User: The target is the crAss001_48 related protein from Acinetobacter.

Target sequence: MPNLSDKYIHKTDGTVIRAIQFSQENFINDHKLLRLLQQSRQFEINRYDFGMLENQFSLHLSAKTGELKQVKDNDWILLDNFGVFHVIDSSTFNETYQKAAEGWLVRVKVEQVELNRKLEALSPVVSQTVKPAAMSEKQWELLNRQWFHMTQYNQILIERIAEAEQQ

Starting nanobody, numbered sequentially along the chain: EVQLVESGGGTVQPGGSLRLSCEVSGTGLIIYSSGWDRQAPGKQRELVATITNRGKTNYADSVKGRFAISRDKDKNTVYLEMNNLKPEDTAVYYCDVLASRRDSTRVTYSWGQGTQVTVSS

Structure prediction before any mutation:
Amino acid sequence: MPNLSDKYIHKTDGTVIRAIQFSQENFINDHKLLRLLQQSRQFEINRYDFGMLENQFSLHLSAKTGELKQVKDNDWILLDNFGVFHVIDSSTFNETYQKAAEGWLVRVKVEQVELNRKLEALSPVVSQTVKPAAMSEKQWELLNRQWFHMTQYNQILIERIAEAEQQ
Amino acid sequence: EVQLVESGGGTVQPGGSLRLSCEVSGTGLIIYSSGWDRQAPGKQRELVATITNRGKTNYADSVKGRFAISRDKDKNTVYLEMNNLKPEDTAVYYCDVLASRRDSTRVTYSWGQGTQVTVSS
């Protein structure tokens, strides 16, 4: 079974990412997170004492500029599709992403985004008034039929998403 | 500089037992948490067990009730007792620790080269 507990979907563009909310307590006992951090990007963990509290820990992750930046408690650590970690605050995360555990709606949104991308790629070709010379008449006819059906399918996906979000 | 040496791996029949040891060495070490991972051929590396410096343990569901993690603070050694072994437990087992030197604020996460466990009939 795919592990969906750490997967989230971008609410507007359907991008699926992996994310974990940083916690002082969880971080030290989360060997999965620590191992993932070592595989992808440089990071530092530092120990410090704070008043009477001994053995407190901080995590710093590499930014695009190479600068290490401290992860704050309750920030979210995101892993993009290129294996790069990003950090955003909790309010930004909650406004932007939702749990992938709502599998059917996540699948519909991802499918709609992918289909729309294909339609945008196809549009310059099918909008031509003259068949491309390299394409047979039959191939041209099939491509235009494919475009029509893909467009109808895309519209239905948009309507399903809108209906689900009205609840 | 932290060095980890795993030992205790081997081949056993289903239902058998093994005890893995991980000796952690280095000058002036403080160990904050320790654990065992495993990786079977063709599979992703998975967490098996962890133990904190306060003695709290966690286990993967697949090994609960059969495996027990422990540590000897005086020897800086982490153990994994594996009982009622199944063919599905066949993997390379890696010890890992989160540690620092007493004179440093830098904390490192380290693991060893692993020890092979094979469960075959």
């Amino acid at each position: 079974m795919p592990n969906l507990s750490d997967k989230y979907i971008h609410k507007t563009d359907g991008t699926v990412i992996r994310a974990i909310q940083f916690s002082q307590e969880n971080f030290i006992n989360d060997h999965k997170l620590l191992r993932l951090l070592q595989q992808s990007r440089q990071f530092e963990i530092n120990r410090y004492d704070f008043g009477m509290l001994e053995n407190q820990f901080s995590l710093h992750l590499s930014a695009k500029t190479g600068e290490l930046k401290q992860v704050k408690d309750n920030d979210w650590i995101l892993l993009d599709n290129f294996g790069v970690f990003h950090v955003i605050d909790s309010s930004t995360f909650n406004e932007t992403y939702q749990k992938a555990a709502e599998g059917w709606l996540v699948r519909v949104k991802v499918e709609q985004v992918e289909l729309n991308r294909k339609l945008e790629a196809l549009s310059p070709v099918v909008s031509q008034t003259v068949k491309p010379a390299a394409m047979s008449e039959k191939q041209w006819e099939l491509l235009n039929r494919q475009w029509f059906h893909m467009t109808q399918y895309n519209q239905i996906l948009i309507e399903r998403i809108a209906e689900a979000e009205q609840q | 500089e932290v060095q980890l040496v795993e030992s205790g791996g081997g081949t056993v029949q289903p239902g058998g037992s093994l005890r893995l040891s991980c000796e952690v060495s280095g000058t002036g070490l403080i160990i904050y948490s320790s654990g065992w991972d495993r990786q079977a051929p063709g599979k992703q590396r998975e967490l098996v067990a962890t133990i904190t410096n306060r003695g709290k343990t966690n286990y993967a569901d697949s090994v609960k009730g059969r495996f027990a993690i422990s540590r000897d603070k005086d020897k800086n050694t982490v153990y994994l007792e594996m009982n009622n072994l199944k063919p599905e437990d066949t993997a390379v087992y890696y010890c890992d620790v989160l540690a620092s030197r007493r004179d440093s604020t830098r904390v490192t996460y380290s693991w060893g080269q692993g020890t092979q466990v094979t469960v075959s009939s």

Model: All structures and binding effects here are computed estimates that only experiments could confirm.

User: In the first round, do Gly28Asn, Ile30Ser and Leu98Phe together reduce binding?

Model: Yes, predicted binding drops sharply. The binder's CDR1 residues Gly28 and Ile30 make no lasting contact, while Leu98 in CDR3 rests against target Ile28 and Leu34. The variant has no reliable pose, and no single mutation can be blamed. The starting design remains the current lead.

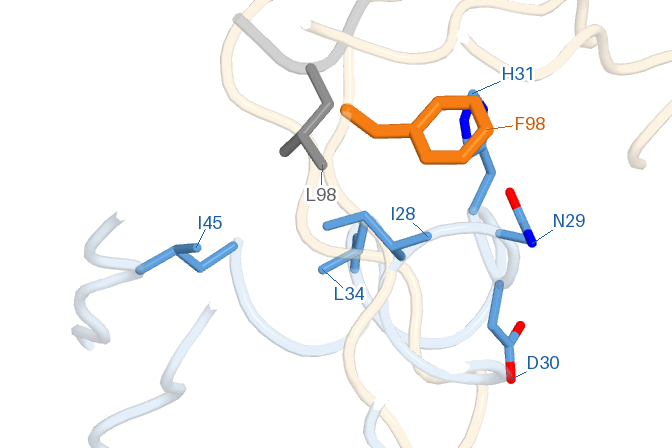
Leu98Phe overlaid on the earlier pose near target Ile28, His31, Leu34 and Ile45, with the old side chain gray, the new orange and the target blue. These views use one predicted model apiece and draw its polar contacts as dashes; some don't hold up in repeat predictions, and the text doesn't count them.

User: Would Ile30Gly, Gly35Leu and Ser100Tyr make the binder better?

Model: Probably not; it looks far worse. In the current lead, Gly35 in CDR1 grazes target His31, and Ser100 in CDR3 hydrogen-bonds to target Arg47. Larger side chains might crowd either spot, but the variant's placement is too uncertain to tell.

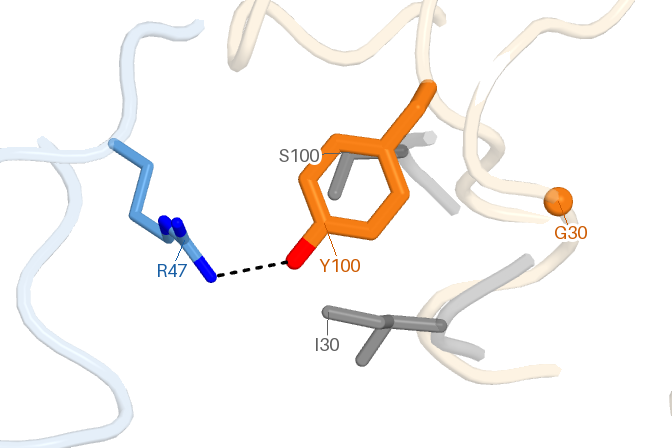
Ser100Tyr and Ile30Gly, with target Arg47.

User: Does Leu98Arg alone outperform the current lead?

Model: No, it is predicted to underperform badly, with no dependable pose. Leucine suits the greasy patch formed by target Ile28 and Leu34, where a long, charged arginine is probably costly to bury.

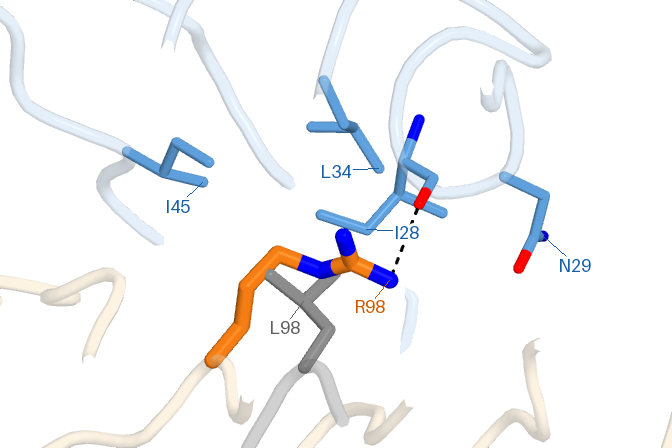
Leu98Arg near target Ile28, Asn29, Leu34 and Ile45.

User: Is Thr52Met with Thr105Tyr an upgrade?

Model: No, it's a predicted downgrade. Thr52 in CDR2 only brushes target Asn29, while Thr105 in CDR3 pairs backbone to backbone with target Arg47. Both replacements are bulkier, but without a trustworthy pose the cause stays open.

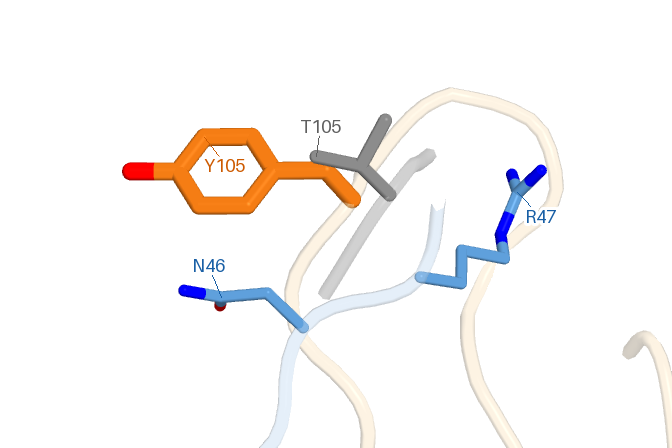
Thr105Tyr beside target Asn46 and Arg47.

User: What's the binding verdict on Ser100Glu plus Arg106His?

Model: Unfavorable: weaker predicted binding. The pair replaces the serine bonded to target Arg47 and the CDR3 arginine that forms a salt bridge with target Glu44. Glutamate might seem a natural partner for Arg47, yet no convincing pose emerges.

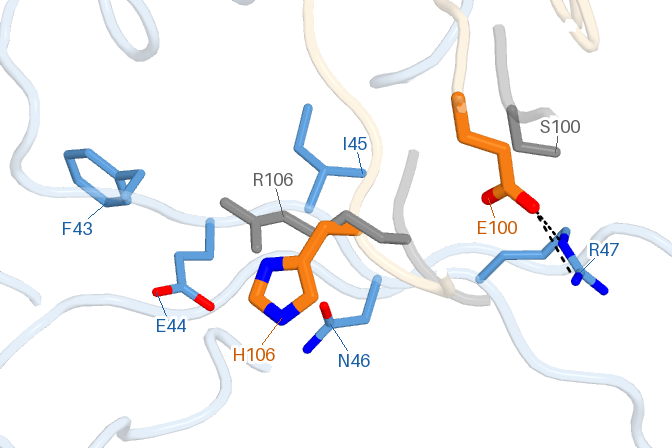
Arg106His and Ser100Glu along target Phe43 to Arg47.

User: Does Tyr109Asn reduce binding?

Model: No, it greatly increases predicted binding and becomes the current lead. Tyr109 in CDR3 lies against target His31, Leu34, Arg35 and Gln38, hydrogen-bonding to the last two. The smaller asparagine still touches Arg35 and bonds to target Gln39.

The pose shifts, bringing CDR2 residues Arg54 and Lys56 against target Ile28 and Asn29. The binder's framework Arg45 also leaves target Arg35, which may ease repulsion between their positive charges.

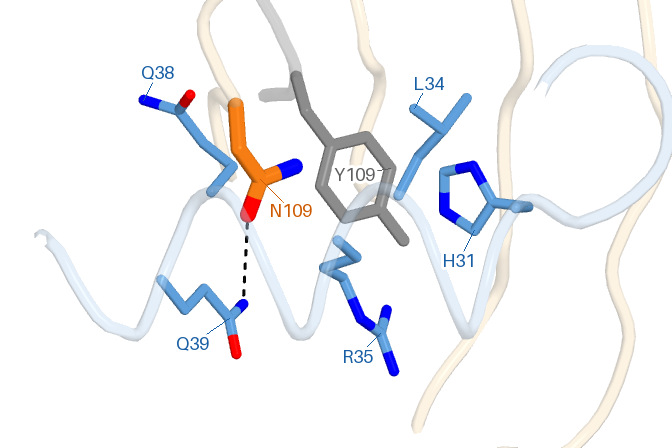
Tyr109Asn among target His31, Leu34, Arg35, Gln38 and Gln39.

User: Would Val107Ala improve the binder?

Model: Probably not; it looks much worse and has no reliable pose. Val107 in CDR3 pairs its backbone with target Ile45 and nestles against Ile45, Asn46, Arg47 and Phe57. Alanine likely fills too little of that space and favors an extended strand less than valine does.

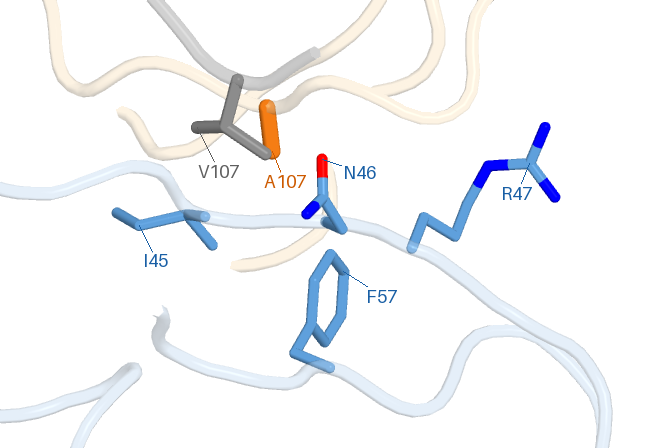
Val107Ala facing target Ile45, Asn46, Arg47 and Phe57.

User: Does the variant with Lys56Asn, Ser104Glu and Arg106Asn outperform the current lead?

Model: No, they are predicted to perform alike, so the current lead stays. Asn56 touches target Asn29 as lysine does, and Glu104 in CDR3 gains a backbone hydrogen bond to target Arg47. Asn106 keeps a backbone bond to target Asn46 but loses the Glu44 salt bridge, suggesting that bridge is dispensable or compensated for.

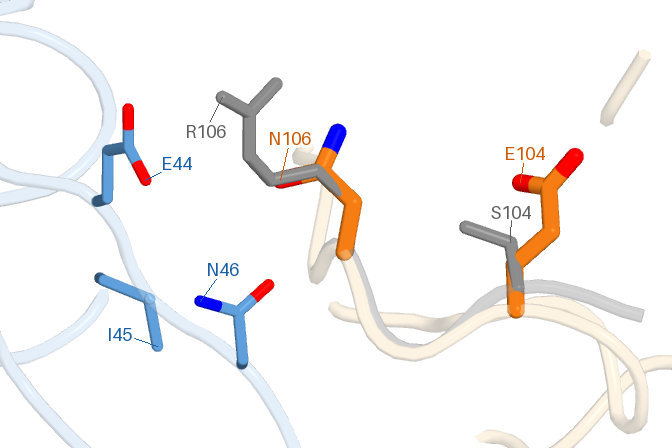
Arg106Asn and Ser104Glu near target Glu44, Ile45 and Asn46.

User: Is Arg102Tyr with Asn109Phe an upgrade?

Model: Yes, it's a predicted upgrade, and both carry forward. Tyr102 in CDR3 makes a backbone hydrogen bond to target Arg47, where arginine has no steady contact. Phe109 gives up the Gln39 bond but covers target His31, Leu34 and Arg35 and bonds to Gln38 through backbone.

With a ring back at 109, the original tyrosine's drawback may be its hydroxyl rather than its size, though the two mutations can't be separated. Binder Arg45 also returns beside target Arg35, so that repulsion seems tolerable.

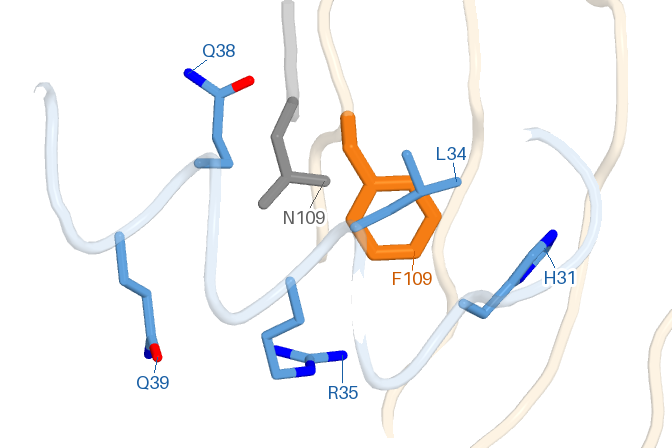
Asn109Phe among target His31, Leu34, Arg35, Gln38 and Gln39.

User: What's the verdict on Val107Pro?

Model: Unfavorable: much weaker predicted binding. Proline has no backbone NH to donate, which probably explains why the pairing with target Ile45 disappears. The pose shifts, leaving Pro107 against target Leu34, which binder Leu98 no longer touches.

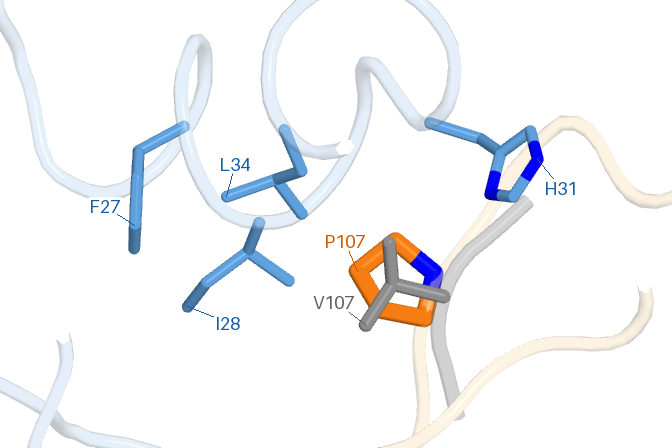
Val107Pro near target Phe27, Ile28, His31 and Leu34, with the old binder overlaid on the new pose.

User: Do Ser33Asn, Gly35Lys and Ser104Gly reduce binding?

Model: Yes, sharply, by prediction, and no pose is dependable. In the current lead, CDR1's Ser33 hydrogen-bonds to target His31, Gly35 skims that histidine, and Ser104 makes a backbone bond to target Arg47. Crowding around His31 is plausible, though glycine could also loosen CDR3.

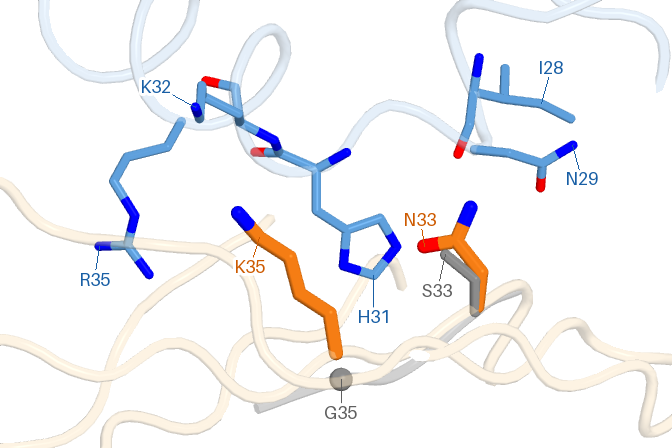
Ser33Asn and Gly35Lys overlaid on the earlier pose near target Ile28, His31 and Arg35.

User: Would Gly35Leu, Thr50Val and Val107Ile make it better?

Model: Probably not; it looks far worse. Ile107 preserves the backbone pairing with target Ile45 and most of valine's packing. However, the pose shifts and the hold on target His31 loosens: Leu35 makes no steady contact, Val50 in CDR2 only grazes it where threonine sits snugly, and Ser33 loses its bond. The harm may lie there, though no mutation is isolated.

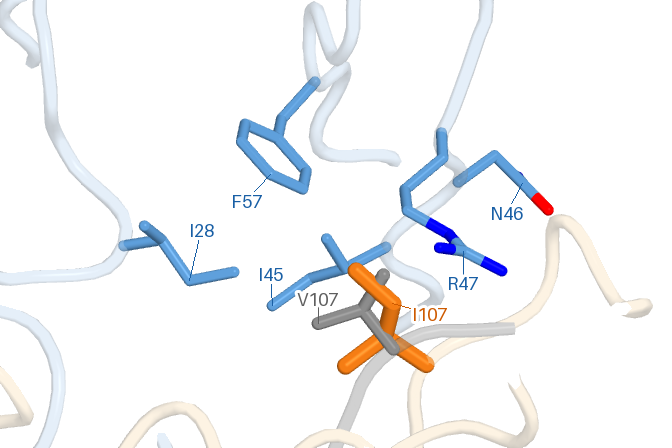
Val107Ile near target Ile28, Ile45, Asn46, Arg47 and Phe57.

User: Does Asp96Gln with Val107Leu outperform the current lead?

Model: No, it is expected to fall far short. Leu107 retains valine's contacts. Asp96 in CDR3 hydrogen-bonds to target His31 and forms a salt bridge with Arg35, whereas neutral glutamine loses both and hardly reaches Arg35. The missing charge is the likelier cause, although leucine may contribute.

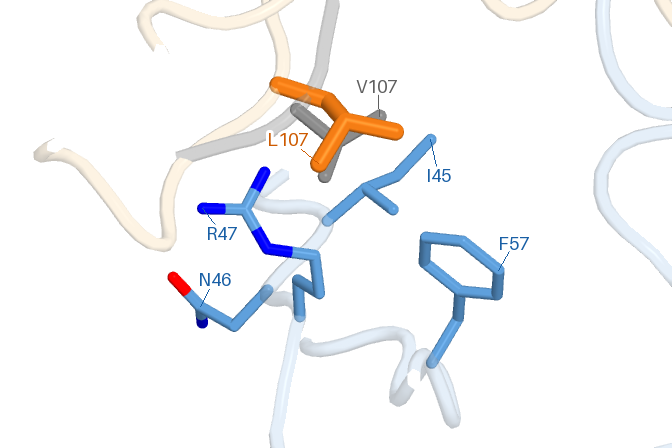
Val107Leu facing target Ile45, Asn46, Arg47 and Phe57.

User: Is Ile30Met plus Ser33Tyr an upgrade?

Model: No, it's a large predicted downgrade. Met30 sits closer against target Arg47, and Tyr33 trades serine's His31 bond for packing on target His31 and Leu34 and a bond to Arg35. But the pose shifts, and binder Thr50 loses its packing on His31, and Asp96 its bond to it. The large ring probably displaces these partners.

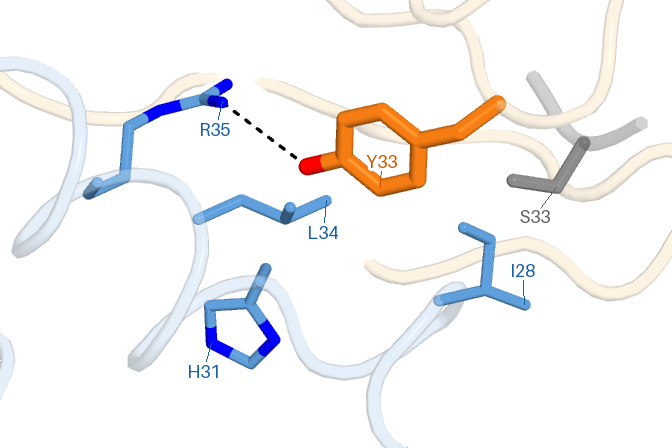
Ser33Tyr among target Ile28, His31, Leu34 and Arg35.

User: What's the verdict on Ser34Leu, Arg106Lys and Thr108Asp?

Model: Favorable: stronger predicted binding, so all three join the current lead. Their own contacts don't explain it. Binder positions 34 in CDR1 and 108 in CDR3 only brush target His31 and Gln38, respectively, before and after, and Lys106 loses the Glu44 salt bridge.

The benefit may be indirect. Binder Tyr32 now meets target Leu59, Ser33 bonds to the backbone of target Ile28, and Thr50 bonds to target Asn29, although Ser100 and Tyr102 release Arg47.

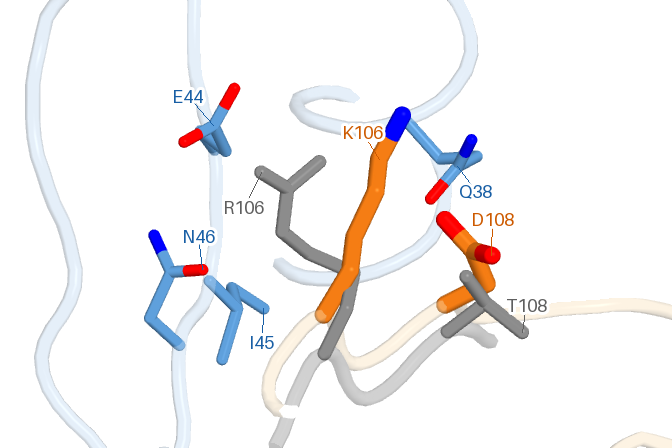
Arg106Lys and Thr108Asp near target Gln38, Glu44, Ile45 and Asn46.

User: Do Arg54Thr, Leu98Phe and Thr105Val reduce binding?

Model: Yes, predicted binding falls. Position 54 stays marginal near target Asn55, and Val105 keeps the backbone pairing with target Arg47 while adding contact with Asn46. Phe98 retains target Leu34 but exchanges Ile28 for Ile45 and Phe57. Binder Tyr32 loses its Arg47 bond and Leu59 contact, perhaps nudged by that ring, though any of the three could be responsible.

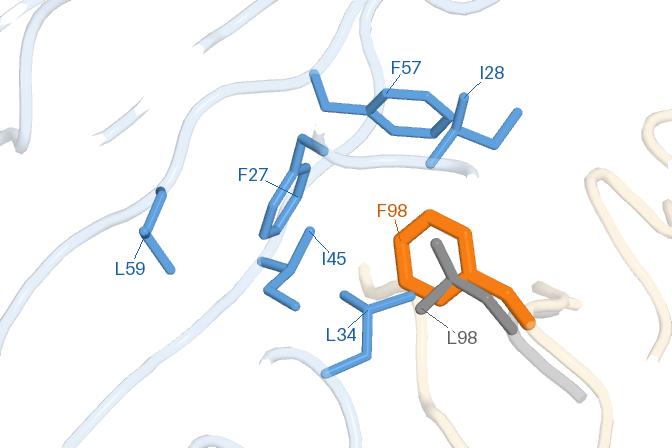
Leu98Phe among target Phe27, Ile28, Leu34, Ile45, Phe57 and Leu59.

User: Which design comes out best?

Model: The one carrying Ser34Leu, Arg102Tyr, Arg106Lys, Thr108Asp and Tyr109Phe relative to the start. It has a confidently modelled interface and far stronger predicted binding.

Its sequence: EVQLVESGGGTVQPGGSLRLSCEVSGTGLIIYSLGWDRQAPGKQRELVATITNRGKTNYADSVKGRFAISRDKDKNTVYLEMNNLKPEDTAVYYCDVLASRYDSTKVDFSWGQGTQVTVSS

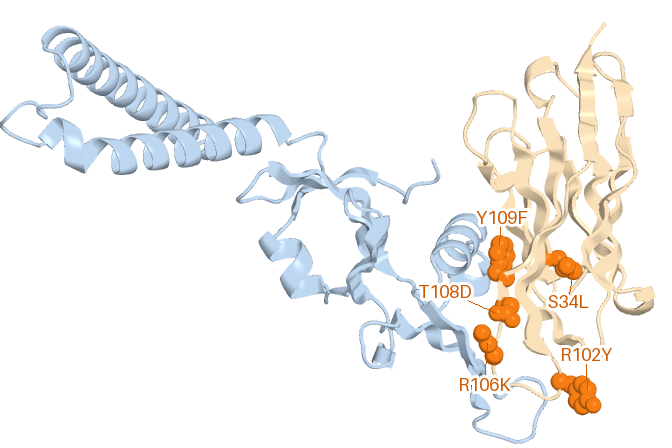
The whole final complex, with the target pale blue, the binder pale orange and side chains that differ from the start as orange spheres.

User: What does this target want from a binder?

Model: Along the target's strand, the predictions favor backbone pairing from binder 105 and 107 to Arg47 and Ile45, with a branched, hydrophobic valine at 107. Binder Tyr32 adds a bond to Arg47 and packs against target Phe57 and Leu59, while Leu98 covers target Ile28 and Leu34.

Around target His31 and Arg35, they favor small polar residues at binder 33 and 50, glycine at 35, and negative charge from Asp96 and framework Asp37. Phe109 and framework Trp111 lie against the same helix, and asparagine at 109 also beats the original tyrosine. The salt bridge to target Glu44 appears optional.

The clearest things to avoid are arginine at binder 98 and alanine or proline at 107. Larger residues at 33 or 35, phenylalanine at 98 and losing the charge at 96 also look unfavorable, though that evidence comes only from combined mutations.